Our starting design is a helical minibinder of 73 residues, and it has no convincingly placed position on its target, the bacterial transcriptional repressor NrdR. Every structure and binding effect I describe is computed; none is measured.

The target: MRCPSCSFGSSKVVDSRMSNANNSIRRRRECESCKFRFTTFERLQSTNFFVKKRNGSTEPYDRDKLEKGILLSCVKRPIDTGKIKENLNELEEKWGREQTVSTQKIGKEVLTMLKELDRVAFIRFASVYRDFEDLESFETEVKKLLNE

The starting design: QELSKLIEEFIKNPSNSSKTSKKLYEYLMEEIDDLKEILDFIKEIRKKFKGKSKQYKSLFKELRKVFIEIIHP

Each mutant is built on the best design so far, which I call the parent, and is compared with it. Replacements are always in the binder.

## Mutant 1

We begin with Y56Q in helix 4, where the tyrosine has no reliable contacts to describe. The mutant is predicted to bind more strongly, and becomes the parent. Q56 rests against the target's L135; a slimmer side chain may let the helix settle there.

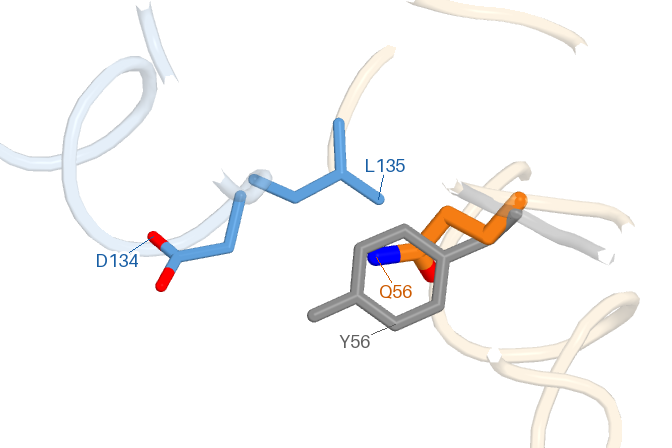
Y56Q beside target D134 and L135, with the old side chain gray, the new one orange and the target's residues blue. Throughout, dashed lines are the polar contacts of just the one model drawn; the text follows the consensus of the predictions, so the two can differ.

## Mutant 2

Next come F67Y and E69D in helix 4. F67 lies against target F125, V128 and Y129, while E69 grazes target K65. In sum, the prediction is neutral, so the parent stays. Y67 meets L72 and V128 on the target, and D69 still grazes K65. The ring seems to trade one greasy contact for another.

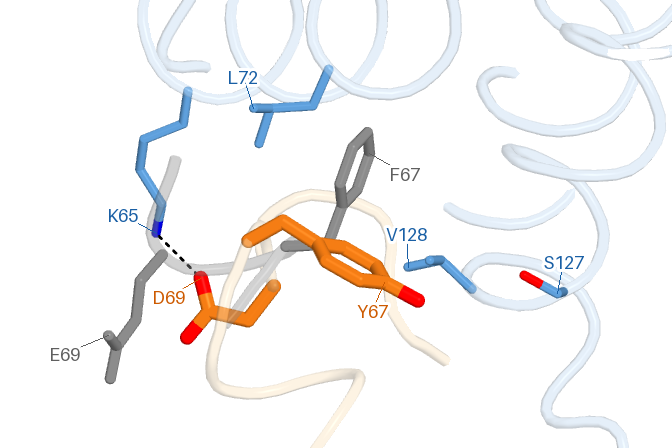
F67Y and E69D with target K65, L72 and V128, the old binder superimposed on the new pose.

## Mutant 3

Now F67E takes that same ring away, while E31P replaces a helix 2 residue that brushes target K76. Predicted binding goes down, and we keep the parent. The mutant has no dependable pose. Charge against a hydrophobic patch could be responsible, as could proline disturbing the helix.

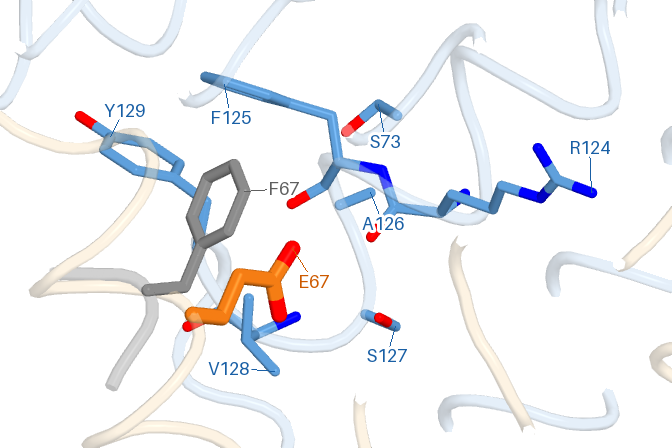
F67E near target F125, V128 and Y129, the mutant superimposed on the earlier pose.

## Mutant 4

E30N changes a helix 2 glutamate that only skims target L72, V75 and K76. I'd call it neutral for predicted binding, and it isn't kept. N30 makes a backbone hydrogen bond to K76, which needs no particular side chain.

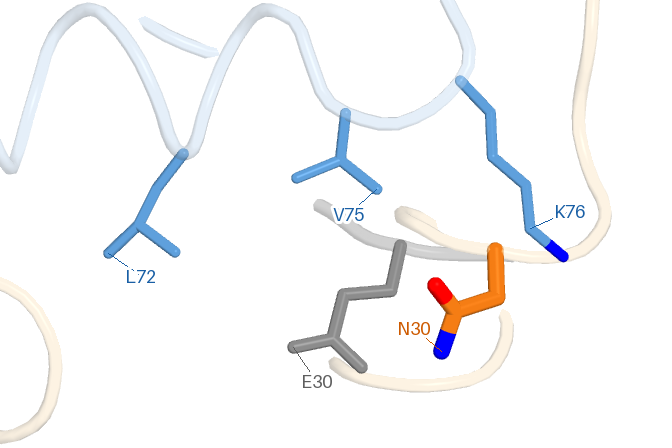
E30N with target L72, V75 and K76.

## Mutant 5

Nearby is L28A; the leucine has a backbone hydrogen bond to target R124. We expect binding on par with the parent, which stays. A28 hardly reaches R124, and other contacts shift, so the leucine appears dispensable here.

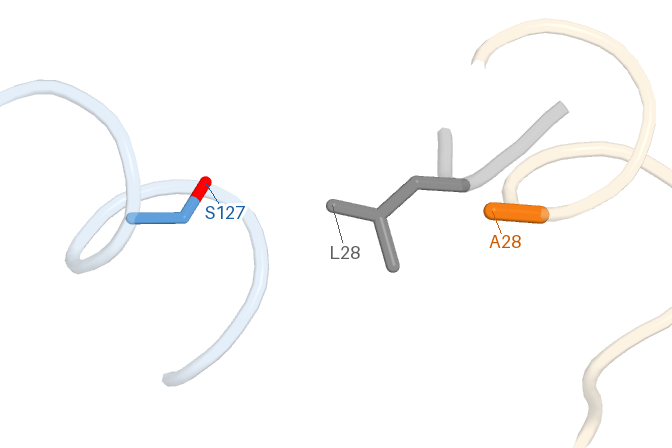
L28A beside target S127.

## Mutant 6

F60L and I70Q both fall in helix 4. F60 sits on target L135, and I70 brushes target K65, L66 and G69. The mutant is modelled to bind about as strongly as the parent and is set aside. L60 touches D134 and L135, and Q70 reaches target L72. A loss at one position could hide a gain at the other.

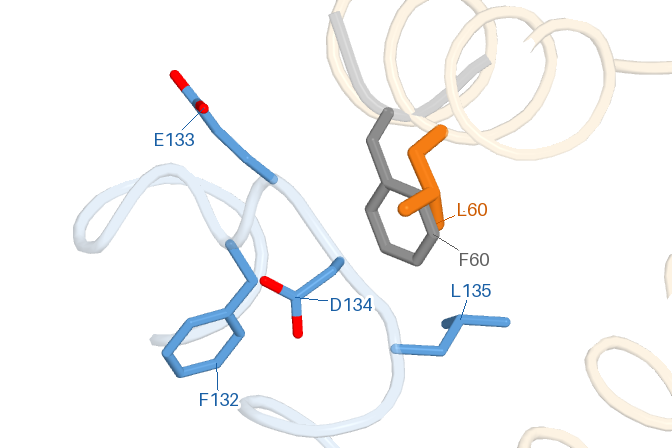
F60L with target F132, E133, D134 and L135.

## Mutant 7

Here we have Y25R, L39V and E69H. Y25, in helix 2, leans on target L72 and V128; L39, in helix 3, on target E139 and K143; E69 skims target K65. The prediction is a setback, so the parent stands. The pose becomes uncertain. Arginine may suit that hydrophobic patch poorly, but we can't separate the replacements.

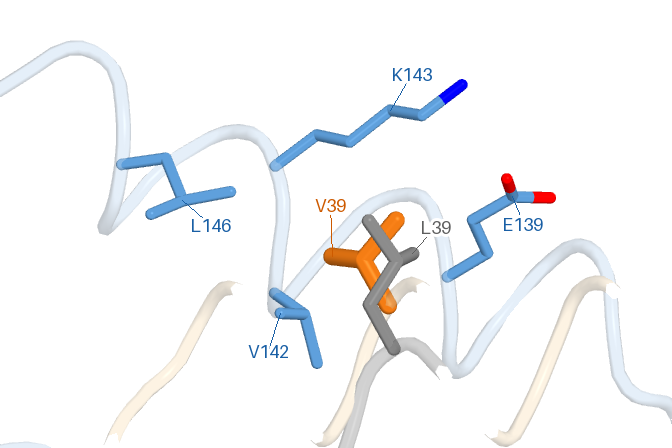
L39V with target E139, V142, K143 and L146.

## Mutant 8

I45A trims a helix 3 residue that touches target L135. Predicted binding moves upward, giving us a new parent. Alanine still touches L135, while the binder's L39 gains target V142 and L146, and its R46 gains target E136. Less bulk probably lets helix 3 reseat itself.

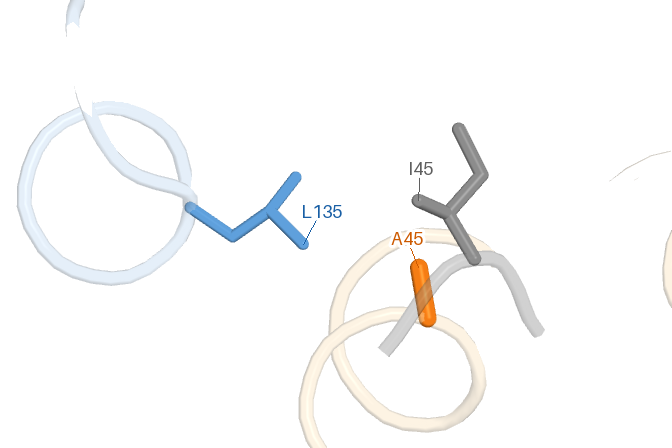
I45A beside target L135.

## Mutant 9

Back in helix 2, we try M29F. Methionine lies against target R124, with a backbone hydrogen bond to it. I'd call this a predicted winner, and we carry it forward. F29 keeps those interactions and adds target S73 and V128; the broad, rigid ring plausibly fills the space better. The binder's R64 also gains a salt bridge to target D131.

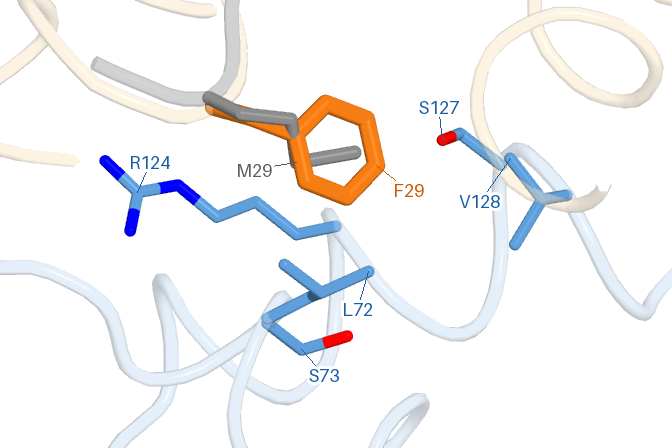
M29F with target S73, R124 and V128.

## Mutant 10

F67H replaces a ring that now covers target G69, L72, V128 and Y129. Binding is expected to match the parent's, so we leave it out. Histidine holds all but Y129, suggesting that a smaller, more polar ring can cover this patch.

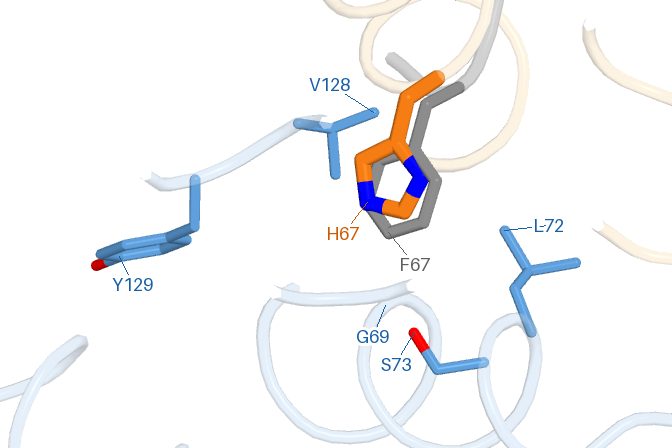
F67H with target G69, L72, V128 and Y129.

## Mutant 11

K43R alters a helix 3 lysine that just reaches target E139. The mutant is predicted to bind as well as the parent, which remains. Arginine forms a salt bridge with E139 but also approaches the target's positive K143, so attraction and repulsion may cancel.

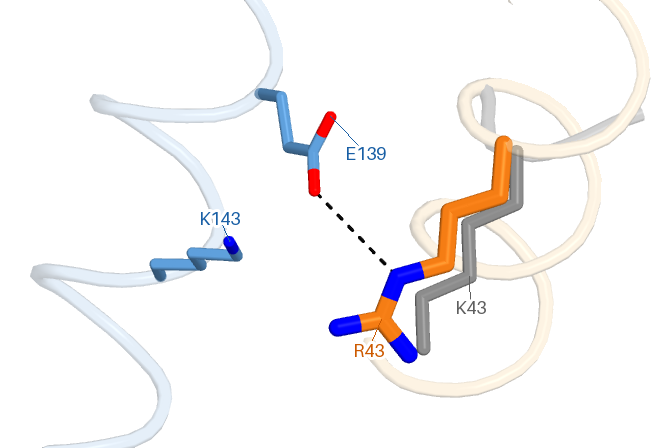
K43R with target E139 and K143.

## Mutant 12

Now we pair D33N with I70M. D33, in the loop after helix 2, has a backbone hydrogen bond to target R77; I70 rests on target L72. Together they are a predicted improvement, and both are kept. The new residues make the same contacts, while the binder's I71 gains a backbone hydrogen bond to target K68 and its R64 loses the salt bridge. These contacts don't clearly explain the gain.

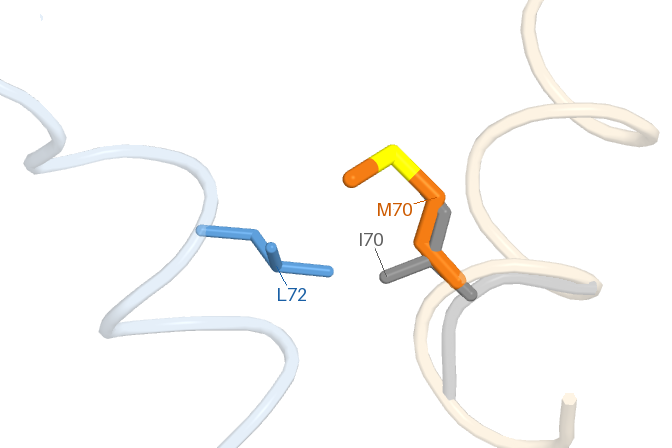
I70M beside target L72.

## Mutant 13

I71H changes that helix 4 isoleucine, which sits against target K65 and G69 besides bonding to K68. Predicted binding falls steeply, and the parent stays. Histidine gives up those contacts for target L72, and the binder's F29 loses target S73. A polar ring probably fits badly where the branched hydrocarbon nestles.

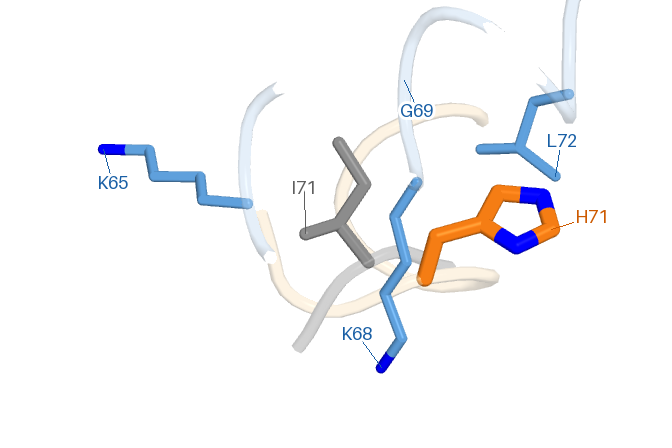
I71H with target K65, K68, G69 and L72.

## Mutant 14

This one combines E30D, K57L and L59I. E30 touches target V75. In helix 4, K57 makes a salt bridge with target E133, and L59 grazes target L135. I'd call it a heavy loser in the prediction, and we discard it. D30 gains a salt bridge with target K76, and I59 still grazes L135. L57 touches E133 but can't pair with its charge, a plausible cost that this mutant doesn't isolate.

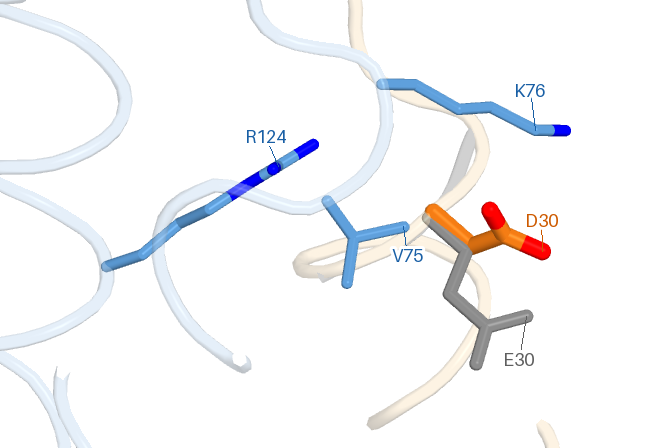
E30D with target V75, K76 and R124.

## Mutant 15

Next are I32T, L35V and, again, F67H. The loop residue I32 has a backbone hydrogen bond to target R124. L35, in helix 3, meets target R119, V120, L145 and L146, and F67 covers target G69, L72 and V128. We expect stronger binding, and all three enter the parent. T32 adds hydrogen bonding to R124 through its side chain, V35 meets R119, I123 and L146, and H67 keeps the ring's contacts. Since F67H alone was neutral earlier, I suspect the other replacements, without knowing which.

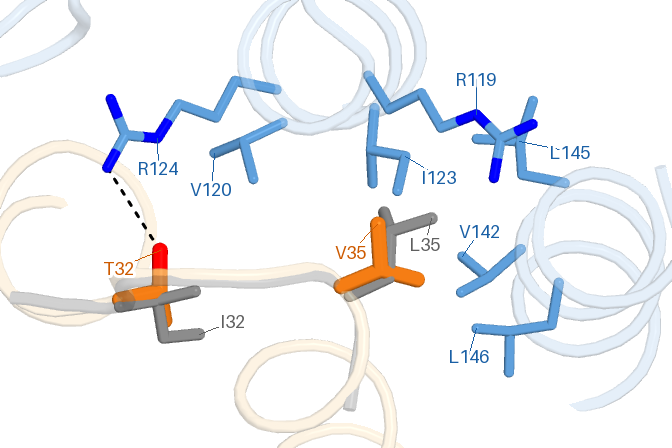
L35V and I32T with target R119, I123, R124 and L146.

## Mutant 16

We revisit F60L, this time alone. F60 now spans target F132, E133, D134, L135 and F138. The mutant is predicted to bind less strongly, so phenylalanine stays. Leucine retains only L135 and F138, and the binder's A45 and F49 lose L135. The ring had fewer partners in mutant 6, which may be why losing it seemed harmless then.

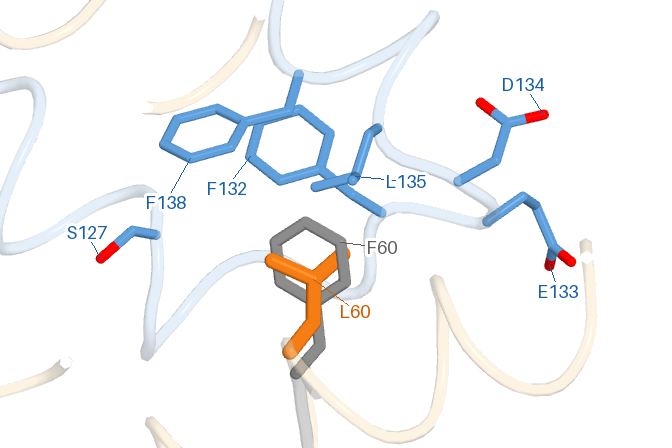
F60L with target F132, E133, D134, L135 and F138.

## Mutant 17

E30N returns, with the glutamate now touching target V75 and making a backbone hydrogen bond to target K76. The predicted change is neutral, and the parent is unchanged. Asparagine also hydrogen-bonds to K76, so negative charge seems unnecessary here.

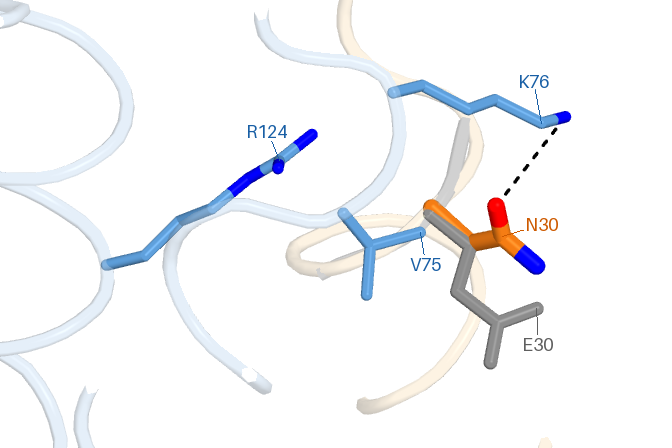
E30N with target V75, K76 and R124.

## Mutant 18

T32Y and N33E change the loop, where T32 bonds to target R124 through backbone and side chain, and N33 to target R77 through a backbone hydrogen bond. Predicted binding heads downward, and neither is kept. The backbone bonds survive, but threonine's side-chain bond is gone. That loss may matter, though the glutamate could also contribute.

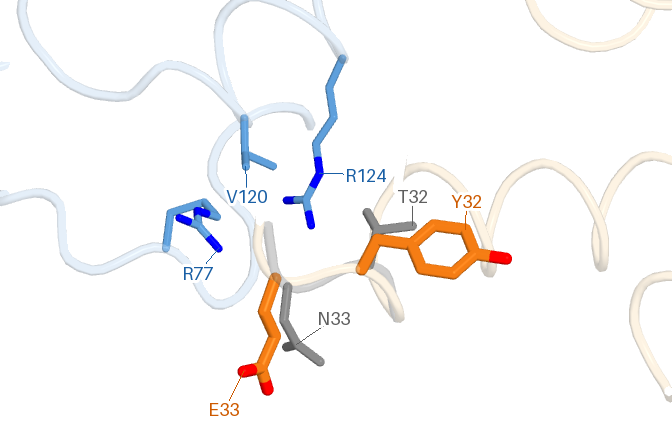
T32Y and N33E with target R77, V120 and R124.

## What the target wants

The best design is mutant 15, carrying M29F, I32T, D33N, L35V, I45A, Y56Q, F67H and I70M. It has a confidently modelled interface and is predicted to bind far better than the start.

Its sequence: QELSKLIEEFIKNPSNSSKTSKKLYEYLFEETNDVKEILDFIKEARKKFKGKSKQQKSLFKELRKVHIEMIHP

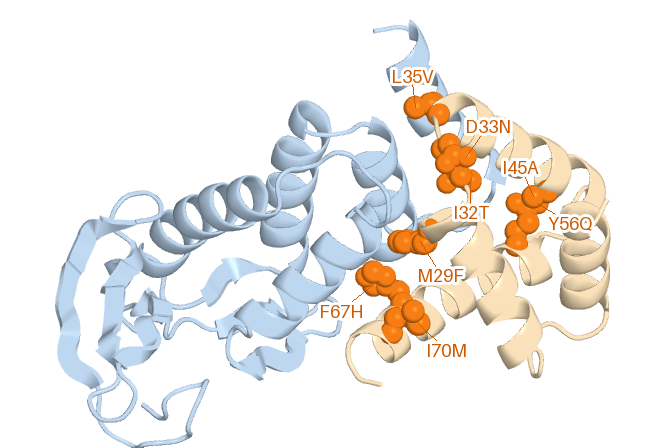
The final complex, target pale blue and binder pale orange, with side chains that differ from the start as orange spheres.

Around target L135, the predictions favor a large ring at binder position 60, a small residue at 45, and glutamine over tyrosine at 56. The binder's hydrophobic V35, I38, L39 and I42 line the target surface from V120 and I123 to V142 and L146.

Near target G69, S73 and V128, they favor phenylalanine at binder position 29, an uncharged ring at 67 and isoleucine at 71. Binder positions 28 to 33 contribute backbone hydrogen bonds to target K76, R77 and R124, and a small hydroxyl-bearing residue seems to suit 32. The binder's positive R46 and K57 pair with target E139 and E133.

The predictions argue most directly against histidine at binder position 71 and shrinking F60. Charge at 25 or 67, proline at 31, bulk at 32 and losing K57 are also suspect, although each was tried only alongside other replacements.